User: The target is the fluoride-specific ion channel FluC from Planctomycetota.

Target sequence: MNSMNVMNSGLHWLLLACAGAVGTLLRAGCNHLSVRYLGSGFPWATLGVNVLGSFAFGAIIGLSRSRDAMPIAVEKILLVGLLGGFTTFSSFAFQSFEMLENGRPLTGIAYILGTNIATLLAIWGGLRLFGG

Starting minibinder: EDLIKLIKEVIKLLKEIKKIAIKNINNKENRKEAKIVLEIAIKILEIILKIIEKVDKKDKKDTKDTTVQKKQKKIKEIEQENLFW

Structure prediction before any mutation:
């Protein structure tokens, strides 16, 4: 019974919130580096964190459930908390909207399609490479 | 600069939380879970901090060229304009 309830204490909720804050700071760091190296003309940071986060999501599921089980609460805290804060759909949606409204409709369409395809391939790749 | 300070303070806070958690959590499973999560969080922040600091240190070495200094100023202005990451 207790092993079936992955979020069964205040400690688990605190760790989830902590992981979320860390994920957000990691995303901020990635944006800092992206602007430094790639500029601000295209949302490379948002694309990068969403693709990398999807890959990590698949990898963590693969490792946790097929090789060396981490506690299931830890898996959820990492997937939902850390990667939830690291990835962002709201920034992706706003950036897509801005491109469509501000004279870059082909870039916006490419961004929308590219992000969706790349994140799905990334999570599949993470599962494939790290699952058994 | 302000991001670097914040990451450093959060790393320091997480290390203190880890120390308290290891000392005070009696349940072995909960202690293991807290240790794993906190160690991962600290390590990830330490990695991104090292990368950001290394990049900023390289830029200081390259600042003899006035053109480089103008690029650095422009990059900081662009970062402030990118509020929706």
């Amino acid at each position: 019974m207790n092993s079936m309830n992955v979020m069964n204490s205040g400690l688990h909720w605190l760790l989830l919130a902590c992981a979320g804050a860390v994920g957000t700071l990691l995303r901020a760091g990635c944006n800092h580096l992206s602007v430094r190296y790639l500029g601000s003309g295209f949302p490379w940071a948002t694309l990068g964190v969403n693709v990398l986060g999807s890959f990590a999501f698949g990898a963590i599921i693969g490792l946790s459930r097929s090789r060396d089980a981490m506690p299931i609460a830890v898996e959820k805290i990492l997937l939902v908390g850390l990667l939830g804060g690291f990835t962002t759909f709201s920034s992706f949606a706003f950036q897509s909207f801005e491109m469509l409204e501000n004279g870059r409709p082909l870039t916006g369409i490419a961004y929308i399609l590219g992000t969706n395809i790349a994140t799905l391939l990334a999570i599949w790749g993470g599962l494939r490479l790290f699952g058994g | 600069e302000d991001l670097i300070k914040l990451i450093k303070e959060v790393i320091k806070l997480l290390k203190e939380i880890k120390k308290i958690a290891i000392k005070n959590i009696n349940n072995k499973e909960n202690r293991k879970e807290a240790k794993i999560v906190l160690e991962i969080a600290i390590k990830i922040l330490e990695i991104i901090l090292k990368i950001i600091e290394k990049v900023d240190k390289k830029d200081k070495k390259d600042t003899k060229d006035t053109t480089v200094q103008k690029k650095q100023k422009k990059i900081k202005e662009i970062e402030q304009e990118n509020l929706f990451w």

All structures and outcomes here come from computational predictions of the interface, not from measurements.

What does the first step, I25W+L38W+I51Y+V55D in the binder, do?

Expert: Predicted affinity is lower, so the starting design remains the template, the best design so far. In it, I25 touches target L11, L38 grazes target L15 and C18, I51 meets target L33, and V55 rests on target L33, R36 and Y37. The variant has no reliable placement. Bulky rings and a new charge may fit this largely nonpolar surface poorly, but no single replacement can be blamed.

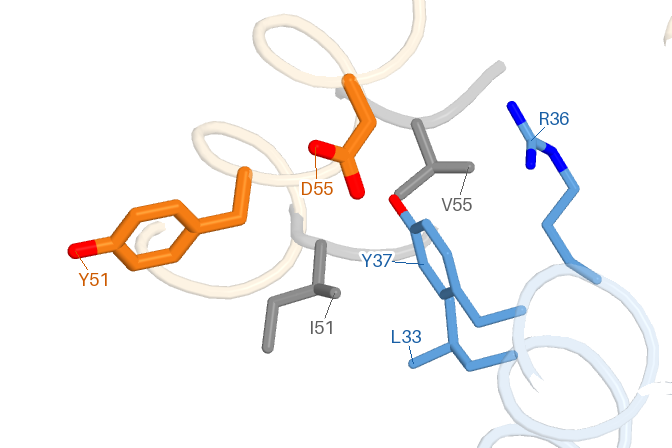
V55D and I51Y, laid onto the earlier pose near target L33, R36 and Y37, with old side chains gray, new ones orange and target residues blue. In every panel, a dashed line is a polar contact in that particular model; the discussion ignores those that don't recur across predictions.

User: What about W85N?

Expert: It is predicted to bind worse. The binder's terminal W85 lies against target R27, A28 and N31 and makes a backbone hydrogen bond to target S91. With asparagine, the binding position becomes uncertain, perhaps because a small amide cannot cover the same surface.

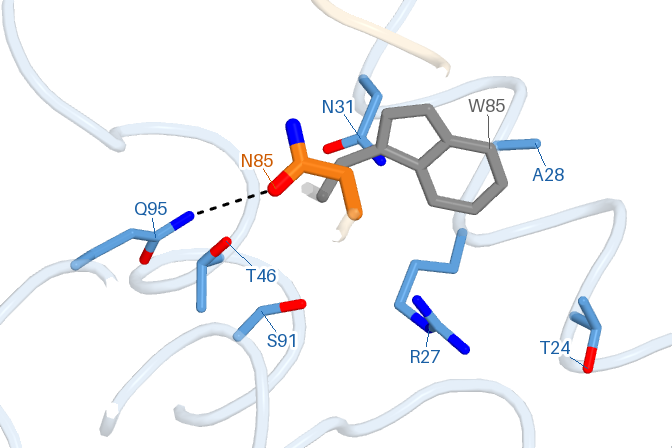
W85N beside target R27, A28, N31 and S91.

User: And L3I+A34S+V37K+I75E?

Expert: This variant is less likely to bind, by the model. L3 originally contacts target A28 and H32, A34 meets target L11 and L15, and V37 sits among target L15, V74 and I77. I75 has no steady partner. No dependable complex emerges. Lysine in a hydrophobic patch is a plausible cause, though it is not tested alone.

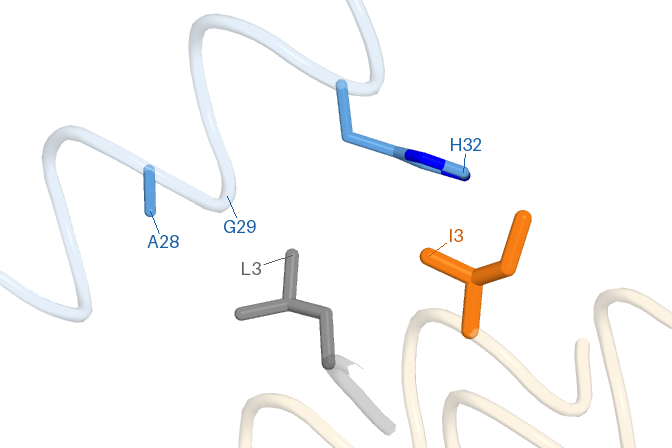
L3I, laid onto the earlier pose near target A28, G29 and H32.

User: How does V55I fare?

Expert: It is predicted to bind more weakly. Valine in the binder's second helix fits against target L33, R36 and Y37, whereas the isoleucine variant cannot be placed with confidence. There may be little room for an extra carbon.

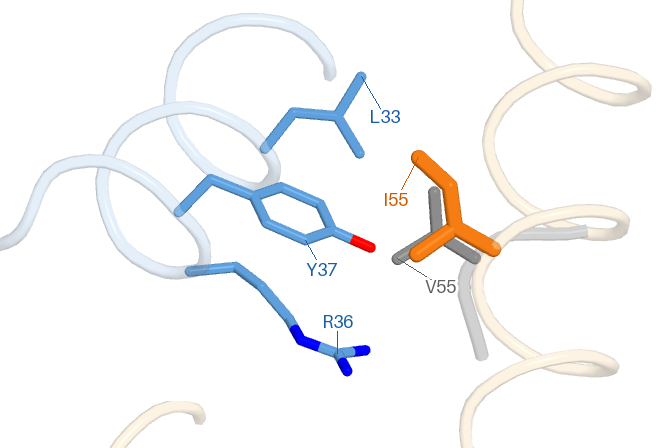
V55I with target L33, R36 and Y37.

User: What happens with E33M?

Expert: Predicted affinity is about the same, and the template stays. E33 hydrogen-bonds to target H12 and leans on target P71 and V74. Methionine lacks the carboxylate for that bond, but its placement is too uncertain for contacts to explain the result.

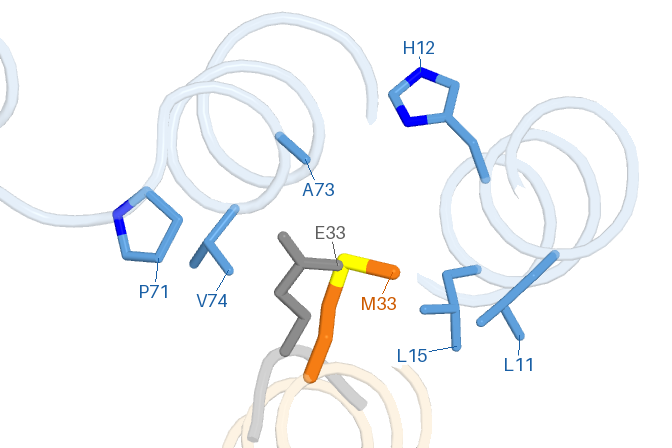
E33M near target H12, P71 and V74.

User: And E33D+E79D?

Expert: Predicted binding is essentially unchanged, so neither is kept. The shorter D33 loses target P71 but retains target V74 and the hydrogen bond to target H12, which may suffice. Position 79, in the binder's third helix, has no consistent contact either way.

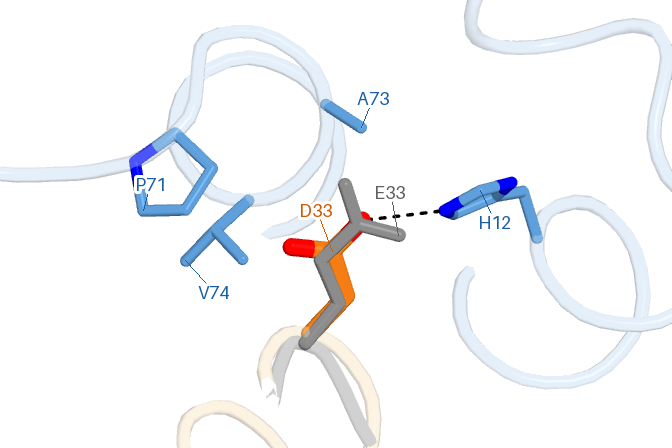
E33D near target H12, P71 and V74.

User: What does L3S+I44E+I52F+E79N do?

Expert: It is predicted to destabilize the complex. In the template, L3 covers target A28 and H32, I44 meets target L26, and I52 lies on target G29, H32 and L33, while E79 is unengaged. The variant's position is unresolved. Polar groups at binder positions 3 and 44 could spoil nonpolar packing, or F52 could crowd the target helix.

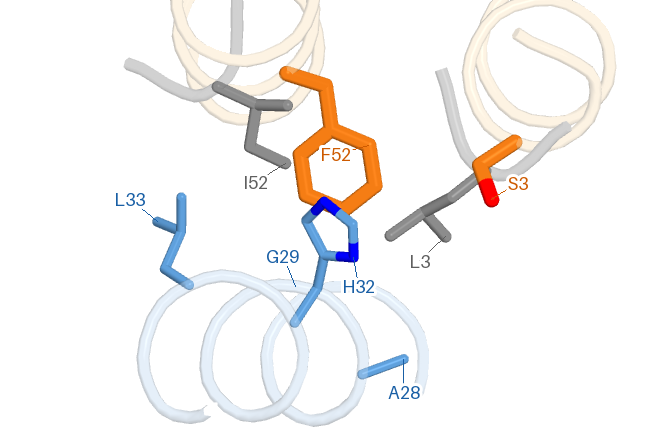
I52F and L3S with target A28, G29, H32 and L33.

User: What about N30D+A41L?

Expert: Predicted affinity is far higher, and this becomes the template. In the second helix, A41 reached only target V22, while L41 spans target C18, A19 and V22. Binder L14 also gains target C18, although E33 stops packing against target H12. D30 touches target L11 just as N30 did. Leucine filling unused hydrophobic space is the likelier explanation, but the replacements are not tested separately.

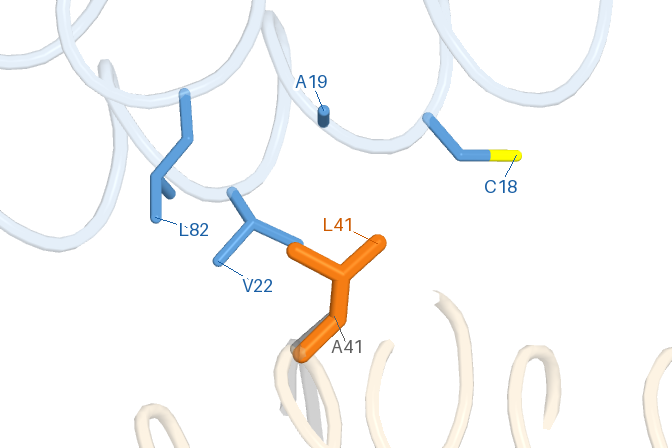
A41L with target C18, A19, V22 and L82.

User: How does W85D do on that template?

Expert: It is predicted to bind worse. Aspartate holds none of tryptophan's contacts with target R27, A28, N31 and S91. Farther off, binder L3, I51 and I52 lose target A28, L33 and H32, respectively, suggesting that the tail influences how the helices sit.

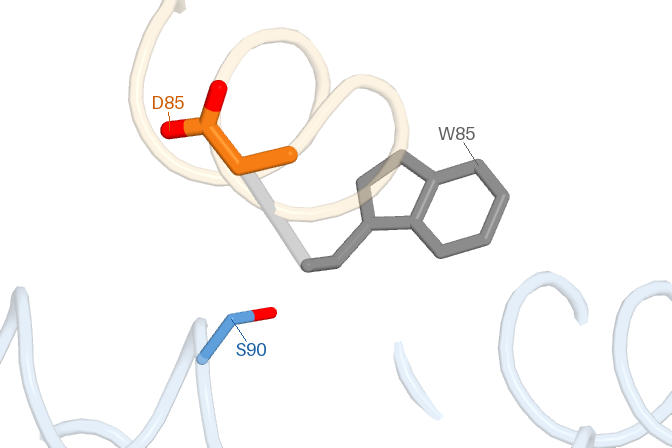
W85D near target S90, with the old binder laid onto the new pose.

User: And I48V+F84Y?

Expert: The pair lowers predicted affinity. I48 reaches target L26 and G29, but the shorter valine keeps only L26. In the tail, Y84 preserves the contact with target F94 and the backbone hydrogen bond to target S91. That points tentatively to lost packing at binder position 48.

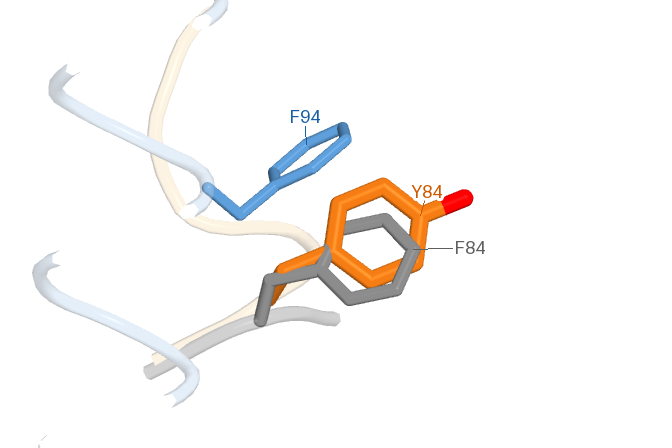
F84Y beside target F94.

User: What comes of Q69K+I75L+K76E+W85Y?

Expert: The design is predicted to bind more weakly. Binder positions 69 and 76 have no steady contacts before or after, and position 75 loses a faint touch on target V35 and R36. Y85 merely brushes target N31, and neighboring F84 lets go of target S91 and F94. A loosened tail may account for the decline.

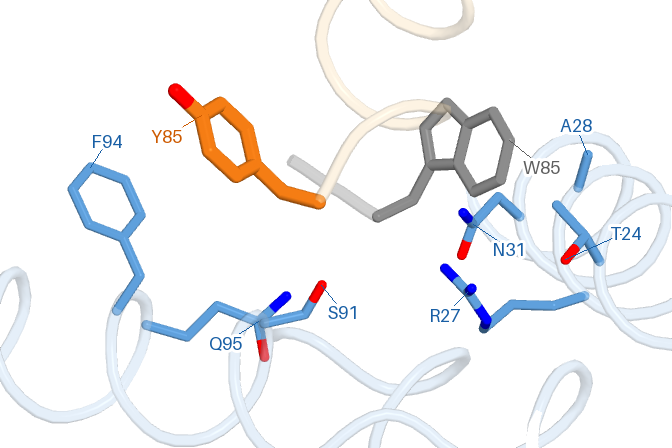
W85Y with target R27, A28, N31, S91 and F94.

User: What about E33W?

Expert: It is predicted to bind more tightly and is carried forward. Tryptophan gives up the hydrogen bond to target H12, keeps target P71 and V74, and adds target M70. Its broad ring seems to suit this nonpolar patch, where methionine brought no gain on the earlier template. Elsewhere, binder I44 gains target V22 and W85 gains target T24, while binder I36, V37 and I40 lose target V74, I77 and L78, respectively.

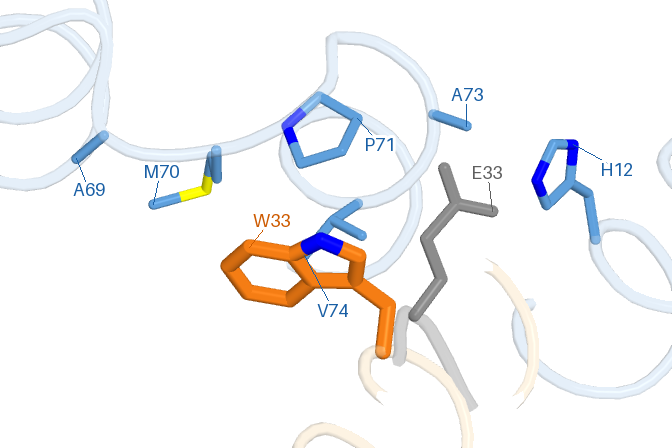
E33W with target H12, M70, P71 and V74.

User: And I75N+N82Y?

Expert: Predicted affinity hardly moves, so the template stands. Both positions lose marginal contacts, I75 with target V35 and R36, and N82 with target N31 and V35. Binder D30 gains target M7 and N8, while the tail loses contacts with target T24, F94 and Q95. These shifts may cancel.

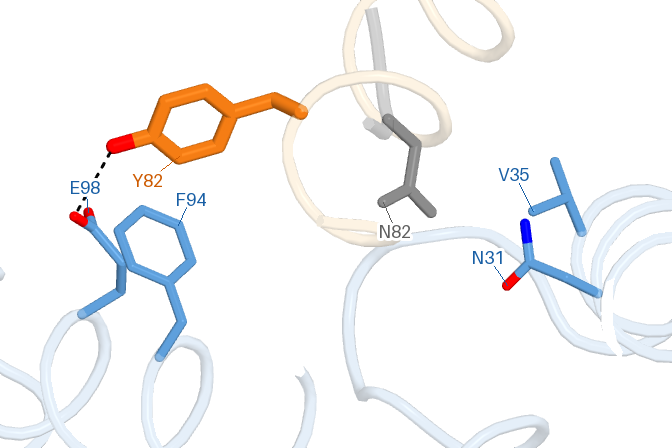
N82Y near target N31, V35 and F94.

User: What does L83V change?

Expert: It is predicted to bind about equally well and is not adopted. Neither side chain at this tail position steadily engages the target, which probably explains the indifference.

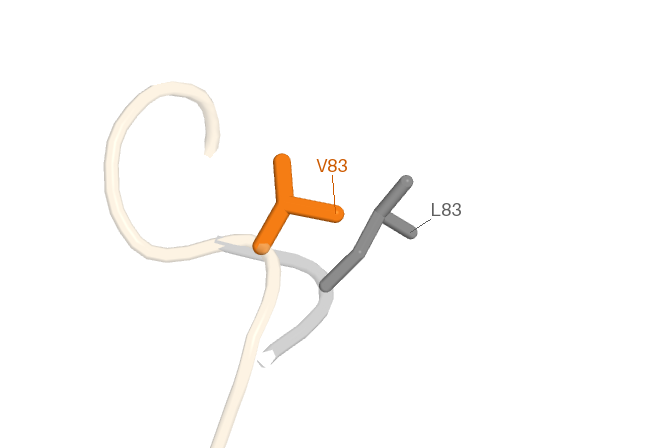
L83V, with no target residue close enough to draw.

User: How about I25V+I44L+D59V+I78A?

Expert: This step is predicted to stabilize the complex and gives a new template. V25 still meets target L11. L44 keeps target L26 and L82 but releases V22. V59 forfeits aspartate's salt bridge to target R36, and A78 only skims target S40, where isoleucine packed. Meanwhile, binder E79 takes up a salt bridge with target R36, L45 gains target L26, and V37 loses target L15. The benefit may come from this rearrangement, but no replacement can be credited individually.

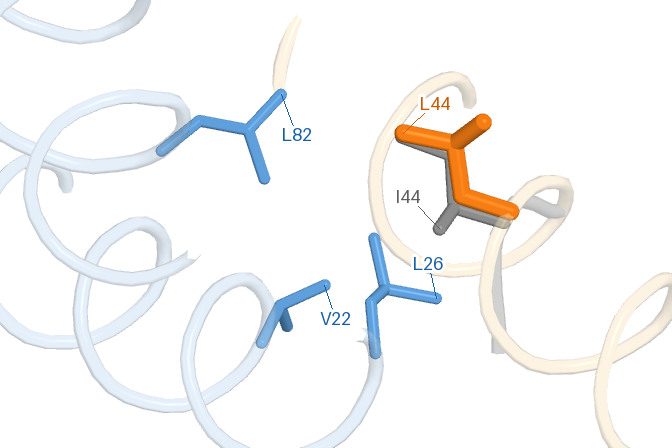
I44L with target V22, L26 and L82.

User: And V55A+W85Q?

Expert: Predicted affinity is roughly level, leaving the template unchanged. A55 keeps target Y37 but loses L33 and R36, and Q85 sustains none of tryptophan's contacts. Binder V59 settles against target R36 as E79 loses its salt bridge. The contacts do not explain why these losses cost so little.

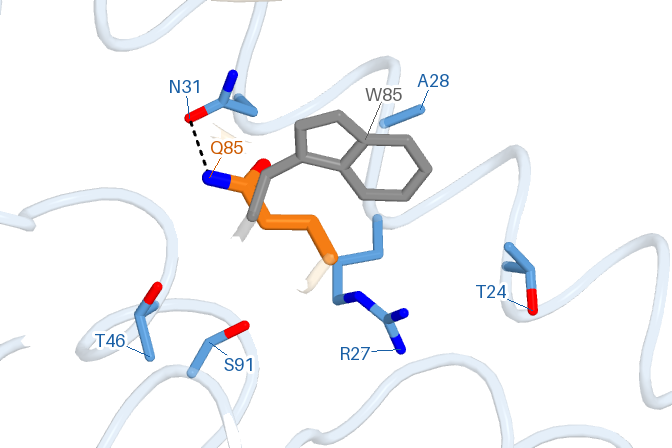
W85Q near target T24, R27, A28, N31 and S91.

User: Which design is best overall, and what does this target want?

Expert: The best carries I25V+N30D+E33W+A41L+I44L+D59V+I78A. It is predicted to bind far better than the start, with a confidently modelled interface.

Final sequence: EDLIKLIKEVIKLLKEIKKIAIKNVNNKEDRKWAKIVLEILIKLLEIILKIIEKVDKKVKKDTKDTTVQKKQKKIKEAEQENLFW

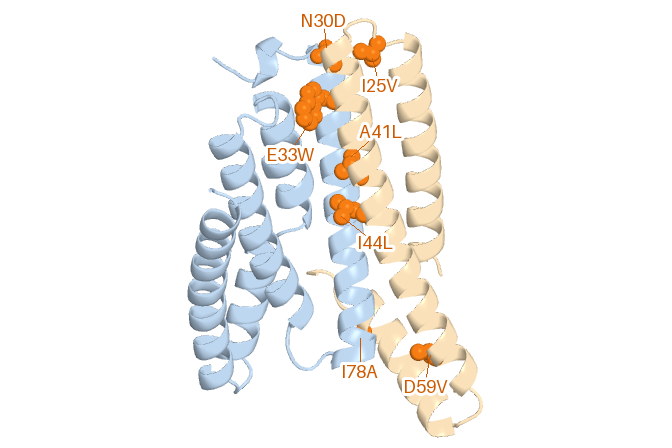
The final complex, with the target pale blue, the binder pale orange and side chains that differ from the start as orange spheres.

The predictions favor a hydrophobic face along the binder's second helix. It has tryptophan at 33 against target M70, P71 and V74, and leucine at 41, introduced alongside D30, against target C18, A19 and V22. Aliphatic side chains at 44, 45, 48, 51 and 52 follow the target helix from V22 to L33, with valine preferred over isoleucine at 55. Binder L3, L6, V10 and L14 flank this strip, and acidic D56 and E79 pair with target R36.

In the tail, the predictions favor F84 against target F94 and tryptophan at 85, although glutamine is tolerated together with V55A in the final template. They disfavor asparagine or aspartate at 85. Less certainly, since the evidence comes from combined replacements, they also disfavor shortening I48 or putting charges at binder positions 37, 44 and 55.